The target is a protein-tyrosine phosphatase from Mucoromycota, possibly a single domain of it.

Target sequence: MSASWSPSPLIPPFRFGTVEHEVYRGAYPKQRNLRYLKRLKLKTILSLIPDAPDAIFQGFCAQQGIRSIHLPVDKVKDNVPLTYNRAVEAVQVIIDQENLPIYIHCLDGASVTGLVVCCLRKLQTWSVPSAMGEFLR

Starting nanobody, numbered sequentially along the chain: QVQLVESGGGLVQPGGSLRLSCAASGFTSPPLAMNWYRQVPGQGLEWVTSILLNGRAYYADSVKGRFTVSRDNPKSTVSLQMNSLKPEDTGVYYCMALGGILSLDRHWGQGTQVTVSS

Predicted complex (target, then binder):
């Protein structure tokens, strides 16, 4: 039972998590999640989903001044949920400080989003060991 | 198949300049990052600089202000302009691309020798 005097609870999107400073991940946000996302003061939401986000989602982004970026993720016959080109595009959006704070999501918040995070971690490990720490902060 | 070929190495006097190039081929799309590493005699492999697909560049403290990296994504090339060279910069310079199918594998060139000596 939540505190009796509190406003309605803030409900994060399914599988919500913090990847690093001002970089968040999770599933496709439902209407009940939008109050939670509003508190993150997001500049950008990156949607890795087959179709464009729905009207409620787009309306929320417009109302809050959030840039909605849609990178379509098609279902491929080889069971690869995300192409290399699409993963590169997603990481490019995330590493651009002008897009932060950013929320990255797919439908379920696991497979496609996880692949993008894995790619980001490889970049941090091999390309910019010292400077990535500055970027991450 | 993926291939990286470095060029532009050579012998130069202290204070001189060299421009290294790395041509990447066999990638289906431009690598996420292009990197320069160097093997200094008697020491391990040392990161020198990185340039990301969006053009943002990063430098090791030892070369900052003297080296400039750039990339030409349509041509899949990266260049390293090295100015005010010191004997400490002597080594074999390797190009490394972070990219590939699904796993963002590391791809290395064969290296080019840079010698800074009077």
């Amino acid at each position: 039972m939540s505190a009796s005097w509190s406003p309605s609870p803030l409900i994060p999107p399914f599988r919500f998590g913090t990847v690093e400073h001002e970089v968040y991940r999770g599933a496709y946000p439902k209407q009940r999640n939008l109050r939670y996302l509003k508190r993150l003061k997001l500049k950008t939401i990156l949607s890795l989903i087959p179709d464009a986000p729905d009207a409620i989602f787009q309306g929320f982004c417009a109302q809050q001044g959030i840039r909605s970026i849609h990178l379509p993720v098609d279902k491929v016959k080889d069971n690869v949920p995300l192409t290399y080109n699409r993963a590169v595009e997603a990481v490019q959006v995330i590493i651009d400080q002008e897009n932060l704070p950013i929320y990255i999501h797919c439908l379920d918040g696991a497979s496609v989003t996880g692949l993008v995070v894995c790619c980001l971690r490889k970049l941090q490990t091999w390309s910019v060991p010292s400077a990535m720490g500055e970027f991450l902060r | 198949q993926v291939q990286l070929v470095e060029s532009g190495g050579g012998l130069v006097q202290p204070g001189g300049s060299l421009r290294l190039s790395c041509a990447a081929s066999g990638f289906t799309s431009p690598p996420l990052a292009m990197n320069w590493y160097r093997q200094v005699p008697g020491q391990g492999l040392e990161w020198v600089t990185s340039i990301l697909l969006n053009g943002r560049a990063y430098y090791a403290d030892s070369v900052k202000g003297r080296f400039t990296v750039s990339r030409d994504n349509p041509k899949s090339t990266v260049s390293l302009q090295m100015n005010s060279l010191k004997p400490e910069d002597t080594g074999v310079y390797y190009c490394m691309a972070l990219g590939g199918i699904l796993s963002l594998d590391r791809h290395w060139g064969q290296g080019t020798q840079v010698t800074v000596s009077s």

Every structure and binding outcome here is a prediction, with no affinity measurement behind it.

What happens when the binder's CDR3 takes the substitution R106P?

Prediction: The mutant scores far above the starting design and becomes the running best. Proline lies against target W126, as arginine did. Binder W108 now joins it there, although binder W47 loses a hydrogen bond to the backbone of target S127. A compact, rigid ring may suit the tryptophan and steady the loop better than a long, charged chain.

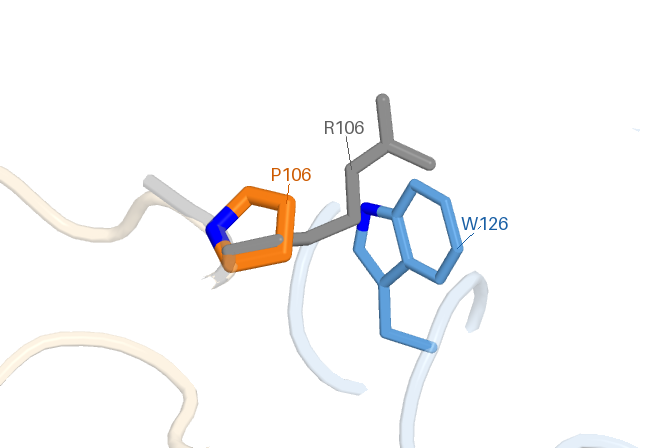
R106P beside target W126, with the old side chain gray, the new one orange and target residues blue. Here and below, any dashes link polar atoms that lie close in one sampled model; a bond that most other predictions lack is treated as absent in the text.

What does G100M do in the same loop?

Prediction: Computed binding goes down sharply. Glycine's backbone hydrogen-bonds to target Y84, whereas methionine only grazes that residue, and binder L104 loses its backbone bond to target K122. The loop may need glycine's flexibility or small size to make both bonds.

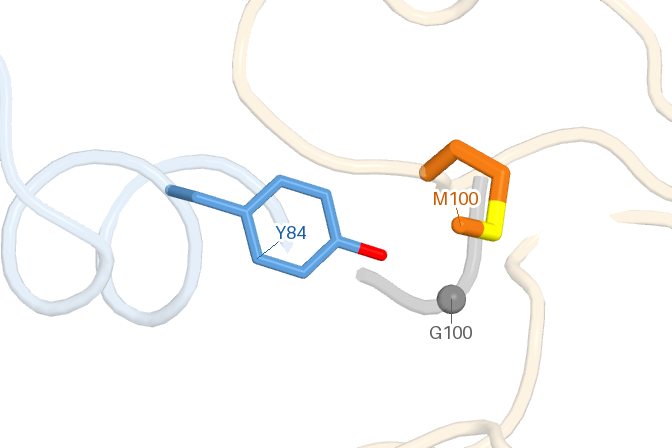
G100M near target Y84, with the old binder overlaid on the new pose.

How does a larger side chain fare in CDR3, with L104W?

Prediction: It comes out far behind the running best. Leucine rests against target C119 and K122 and bonds to K122 through its backbone. With tryptophan, the complex cannot be placed reliably, perhaps because the double ring is too bulky for this spot.

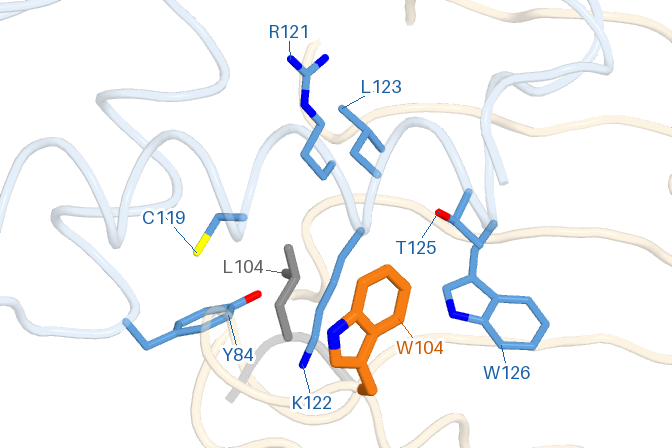
L104W overlaid on the earlier pose, near target C119, K122 and W126.

What about exchanging one isomer for another, with L98I in CDR3?

Prediction: The calculation strongly disfavors it. Leucine contacts target L123 and W126, while the isoleucine mutant has no dependable binding arrangement. Both are hydrophobic, so shape is the likely issue: isoleucine branches closer to the backbone.

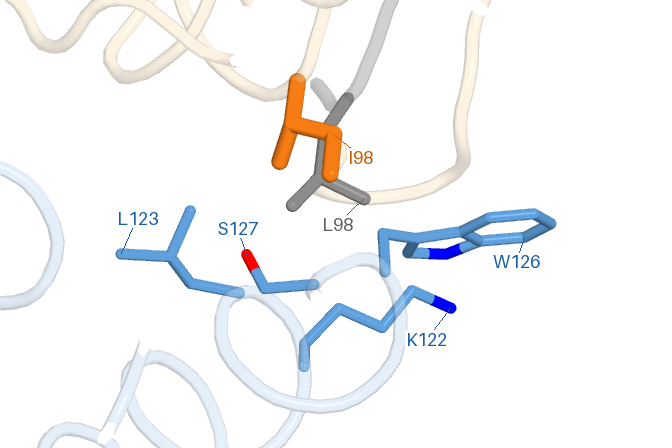
L98I with target K122, L123, W126 and S127.

What follows from combining S50Y and R56H in CDR2 with L104A in CDR3?

Prediction: The mutant scores far below the running best. Binder S50 and R56 normally hydrogen-bond to the backbones of target S127 and I95, respectively, and binder L104 covers target C119 and K122. The mutant's placement is uncertain. Tyrosine could crowd the interface and alanine could leave a gap, but the substitutions cannot be judged separately.

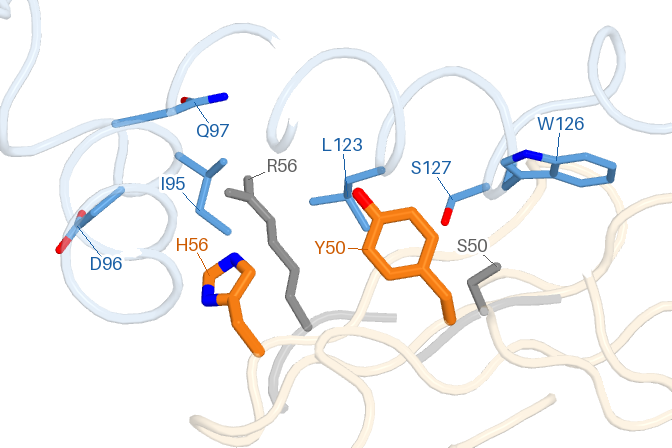
S50Y and R56H, with target residues including I95 and S127.

What if N35G removes a side chain from CDR1?

Prediction: This is predicted to be very harmful. Asparagine hydrogen-bonds to target S127, and with glycine no convincing complex emerges. Losing that polar partner is a plausible cause, though glycine could also loosen the binder's own structure.

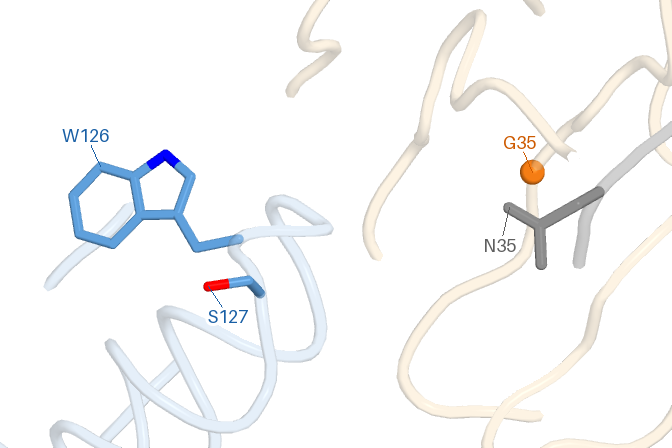
N35G beside target W126 and S127.

How do P30L in CDR1 and L53F and R56K in CDR2 perform together?

Prediction: The mutant comes out ahead, and all three substitutions enter the running best. Binder P30 made a backbone hydrogen bond to target Y84; leucine instead bonds to target N85 and lies against N85 and V88. Binder F53 spreads over target V88, E89 and Q92, where leucine reached only Q92. Binder K56 gives up arginine's bond to target I95 and finds no lasting partner.

Nearby, binder L32 gains contact with target C119, binder L52 reaches target Q92, and binder W47 recovers its bond to target S127. Binder S29 and L32 lose their hydrogen bonds to target N85 and Y84, respectively. Broader coverage of this target helix may outweigh the losses, but no single substitution can take the credit.

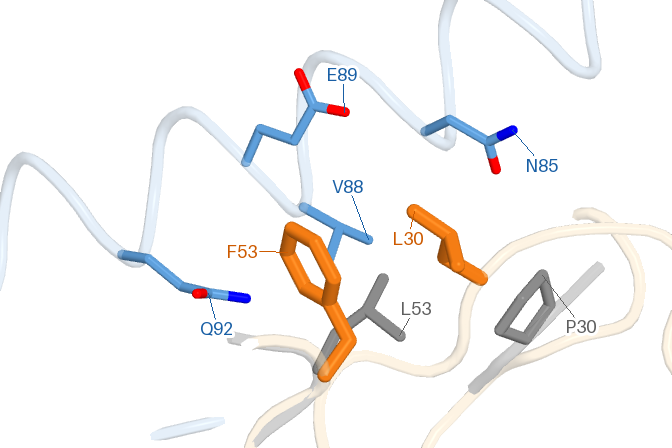
P30L and L53F against target N85, V88, E89 and Q92, with the old binder overlaid on the new pose.

What is the effect of a negative charge in CDR3, from L102D?

Prediction: Computed binding falls steeply. Leucine nestles against target V80, P81 and Y84, with a backbone hydrogen bond to Y84, and aspartate keeps none of this. Binder L30 also leaves target V88, and binder N54 loses a bond to target Q92. A short, charged side chain probably suits this largely nonpolar patch poorly.

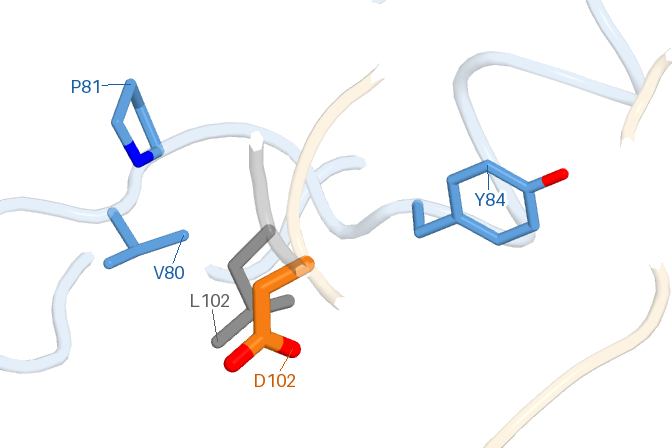
L102D with target V80, P81 and Y84.

And a positive charge in CDR1, from L32R?

Prediction: The mutant lands far below the running best. Leucine bridges target V88 and C119, whereas arginine leaves the binding position unresolved. Burying a long, charged group between these nonpolar residues would probably be costly.

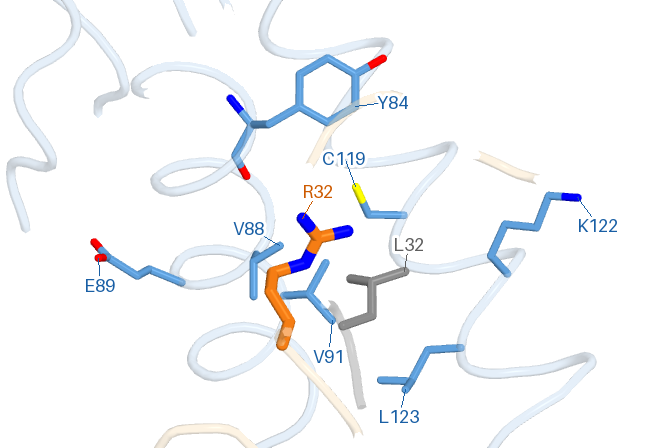
L32R overlaid on the earlier pose, among target residues including V88 and C119.

Where does L32F in CDR1 lead when joined by Y58D and Y59W in CDR2?

Prediction: The combination is strongly disfavored by the calculation, which finds no trustworthy complex. Phenylalanine may overfill the space binder L32 occupies by target V88 and C119, and aspartate removes the ring that binder Y58 sets against target V128. Binder Y59 had no persistent contact to lose. Responsibility cannot be assigned to any one change.

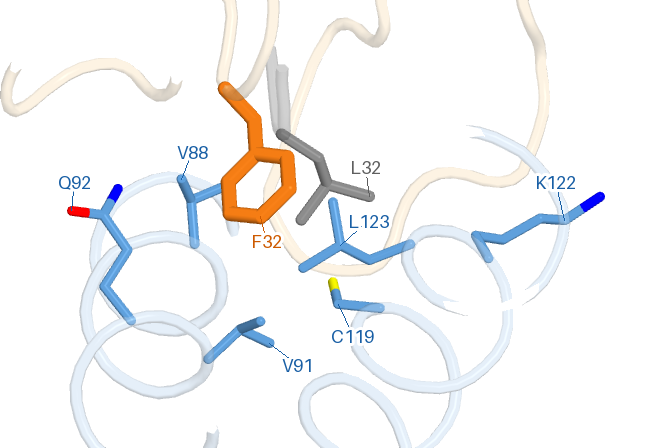
L32F overlaid on the earlier pose, near target V88, C119 and L123.

What does Y59V do on its own?

Prediction: It is predicted to be harmless, scoring about level with the running best, and is not carried forward. Neither tyrosine nor valine engages the target steadily, which probably explains the indifference.

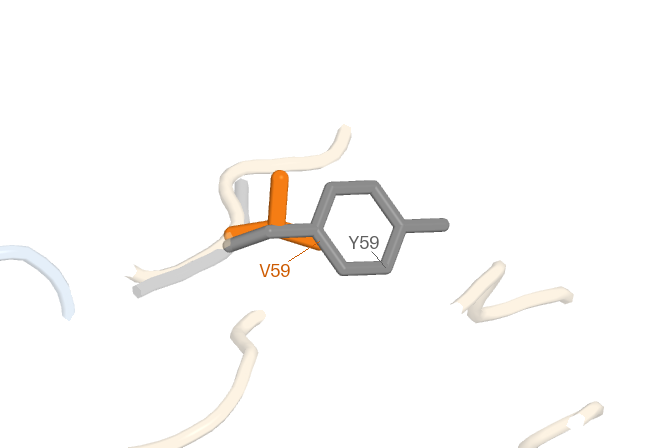
Y59V, with no target residue close enough to be drawn.

How does the binder respond to S29F and L32I in CDR1 plus S103R in CDR3?

Prediction: Computed binding goes down a long way, and the mutant cannot be positioned with confidence. Both binder serines only brushed the target, S29 at Y84 and N85, and S103 at Y84. Their larger replacements might crowd that edge, or isoleucine might fit target V88 and C119 less well than leucine.

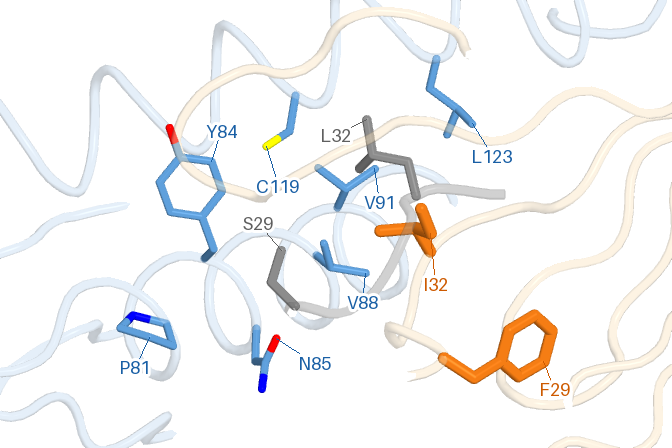
L32I and S29F overlaid on the earlier pose, near target Y84, N85, V88 and C119.

What comes of L52G and F53I in CDR2 together with S103N in CDR3?

Prediction: The mutant finishes far behind, with no well-defined complex. Binder L52 and F53 both contacted target Q92, and F53 also covered target V88 and E89. Shrinking both plausibly strips away useful surface. The part played by asparagine, replacing a serine that skimmed target Y84, is unknown.

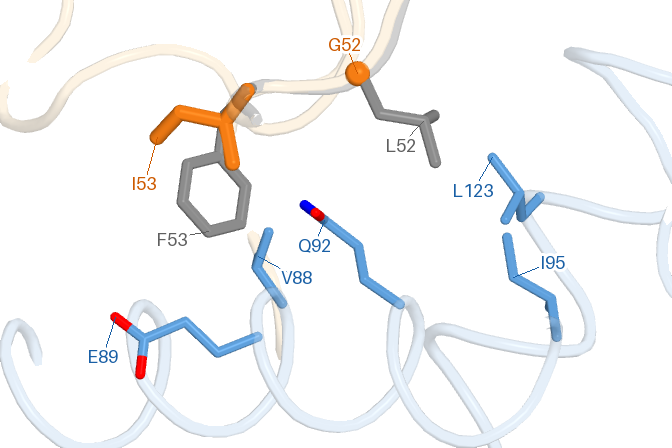
F53I and L52G overlaid on the earlier pose, near target V88, E89 and Q92.

What happens with S103D alone?

Prediction: It is predicted to be helpful and joins the running best. Aspartate, like serine, makes only glancing contact with target Y84, so the contacts do not explain the gain.

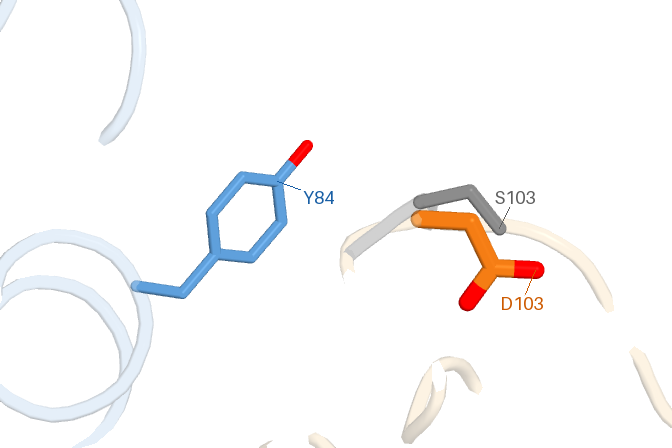
S103D beside target Y84.

How do L30G and P31I in CDR1 fare with L102Y in CDR3?

Prediction: The mutant scores far below the new running best. Binder G30 merely grazes target Y84, giving up leucine's hold on target N85 and V88, and binder I31 loses proline's faint touch on V88. Binder Y102 keeps target V80 but loses P81 and Y84, including the hydrogen bond. Binder N54 also lets go of target Q92. These combined losses probably outweigh a new contact between binder L98 and target L123.

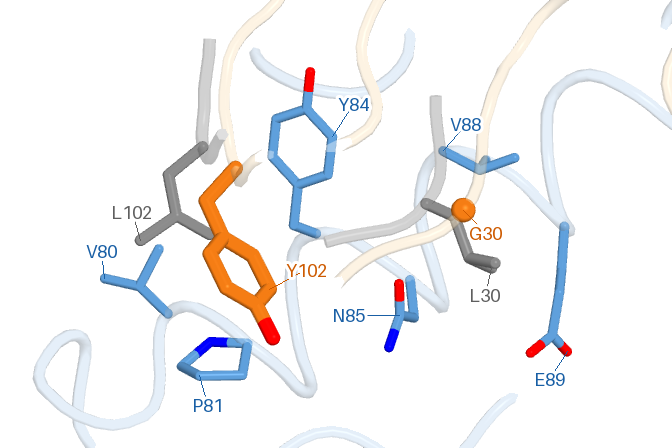
L102Y and L30G, with target V80, P81, Y84, N85 and V88.

What if three leucines change at once, through L32F, L98V and L102V?

Prediction: The calculation disfavors this heavily and yields no reliable arrangement. Binder L32 met target V88 and C119, L98 met target K122 and W126, and L102 met target V80, P81 and Y84. All the replacements are hydrophobic, suggesting that size and shape matter at one or more of these sites.

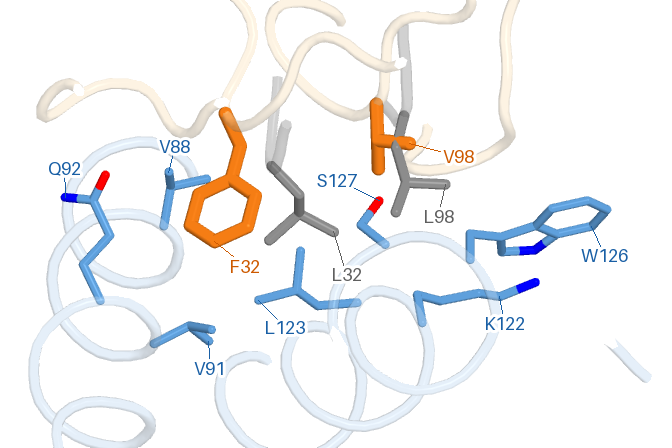
L32F and L98V overlaid on the earlier pose, near target V88, K122 and W126.

What results from L30G and L32V in CDR1 with L104N in CDR3?

Prediction: The set is predicted to be very harmful, and where the binder would sit is unclear. Glycine and valine offer less surface around target V88, while asparagine puts a polar group where leucine lay against target C118, C119 and K122. Any of these could contribute.

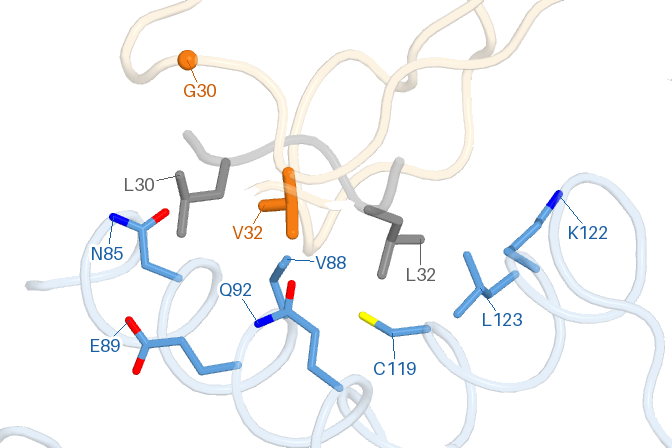
L32V and L30G overlaid on the earlier pose, near target N85, V88 and C119.

The best design overall carries P30L, L53F, R56K, S103D and R106P. It scores far above the start, with a confidently modelled interface.

Final sequence: QVQLVESGGGLVQPGGSLRLSCAASGFTSLPLAMNWYRQVPGQGLEWVTSILFNGKAYYADSVKGRFTVSRDNPKSTVSLQMNSLKPEDTGVYYCMALGGILDLDPHWGQGTQVTVSS

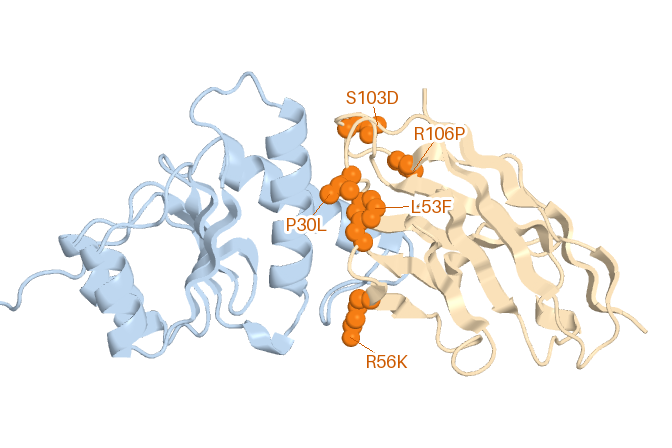
The final complex, with the target pale blue, the binder pale orange and the changed side chains as orange spheres.

What does this target want from a binder? The predictions favor closely fitted leucines: binder L32 against target V88 and C119, L98 against target K122 and W126, L102 on target V80, P81 and Y84, and L104 by target C118, C119 and K122. They favor proline at binder position 106, sharing target W126 with binder Y37 and M96, and glycine at 100. Polar binder N35 and S50 supply hydrogen bonds to target S127.

Binder L30 and F53, along the target helix from N85 to Q92, are favored only as a package with K56. Binder D103 is favored for reasons that remain unclear, and position 59 tolerates valine. The predictions argue against arginine at 32, aspartate at 102, tryptophan at 104, methionine at 100, glycine at 35 and even isoleucine at 98.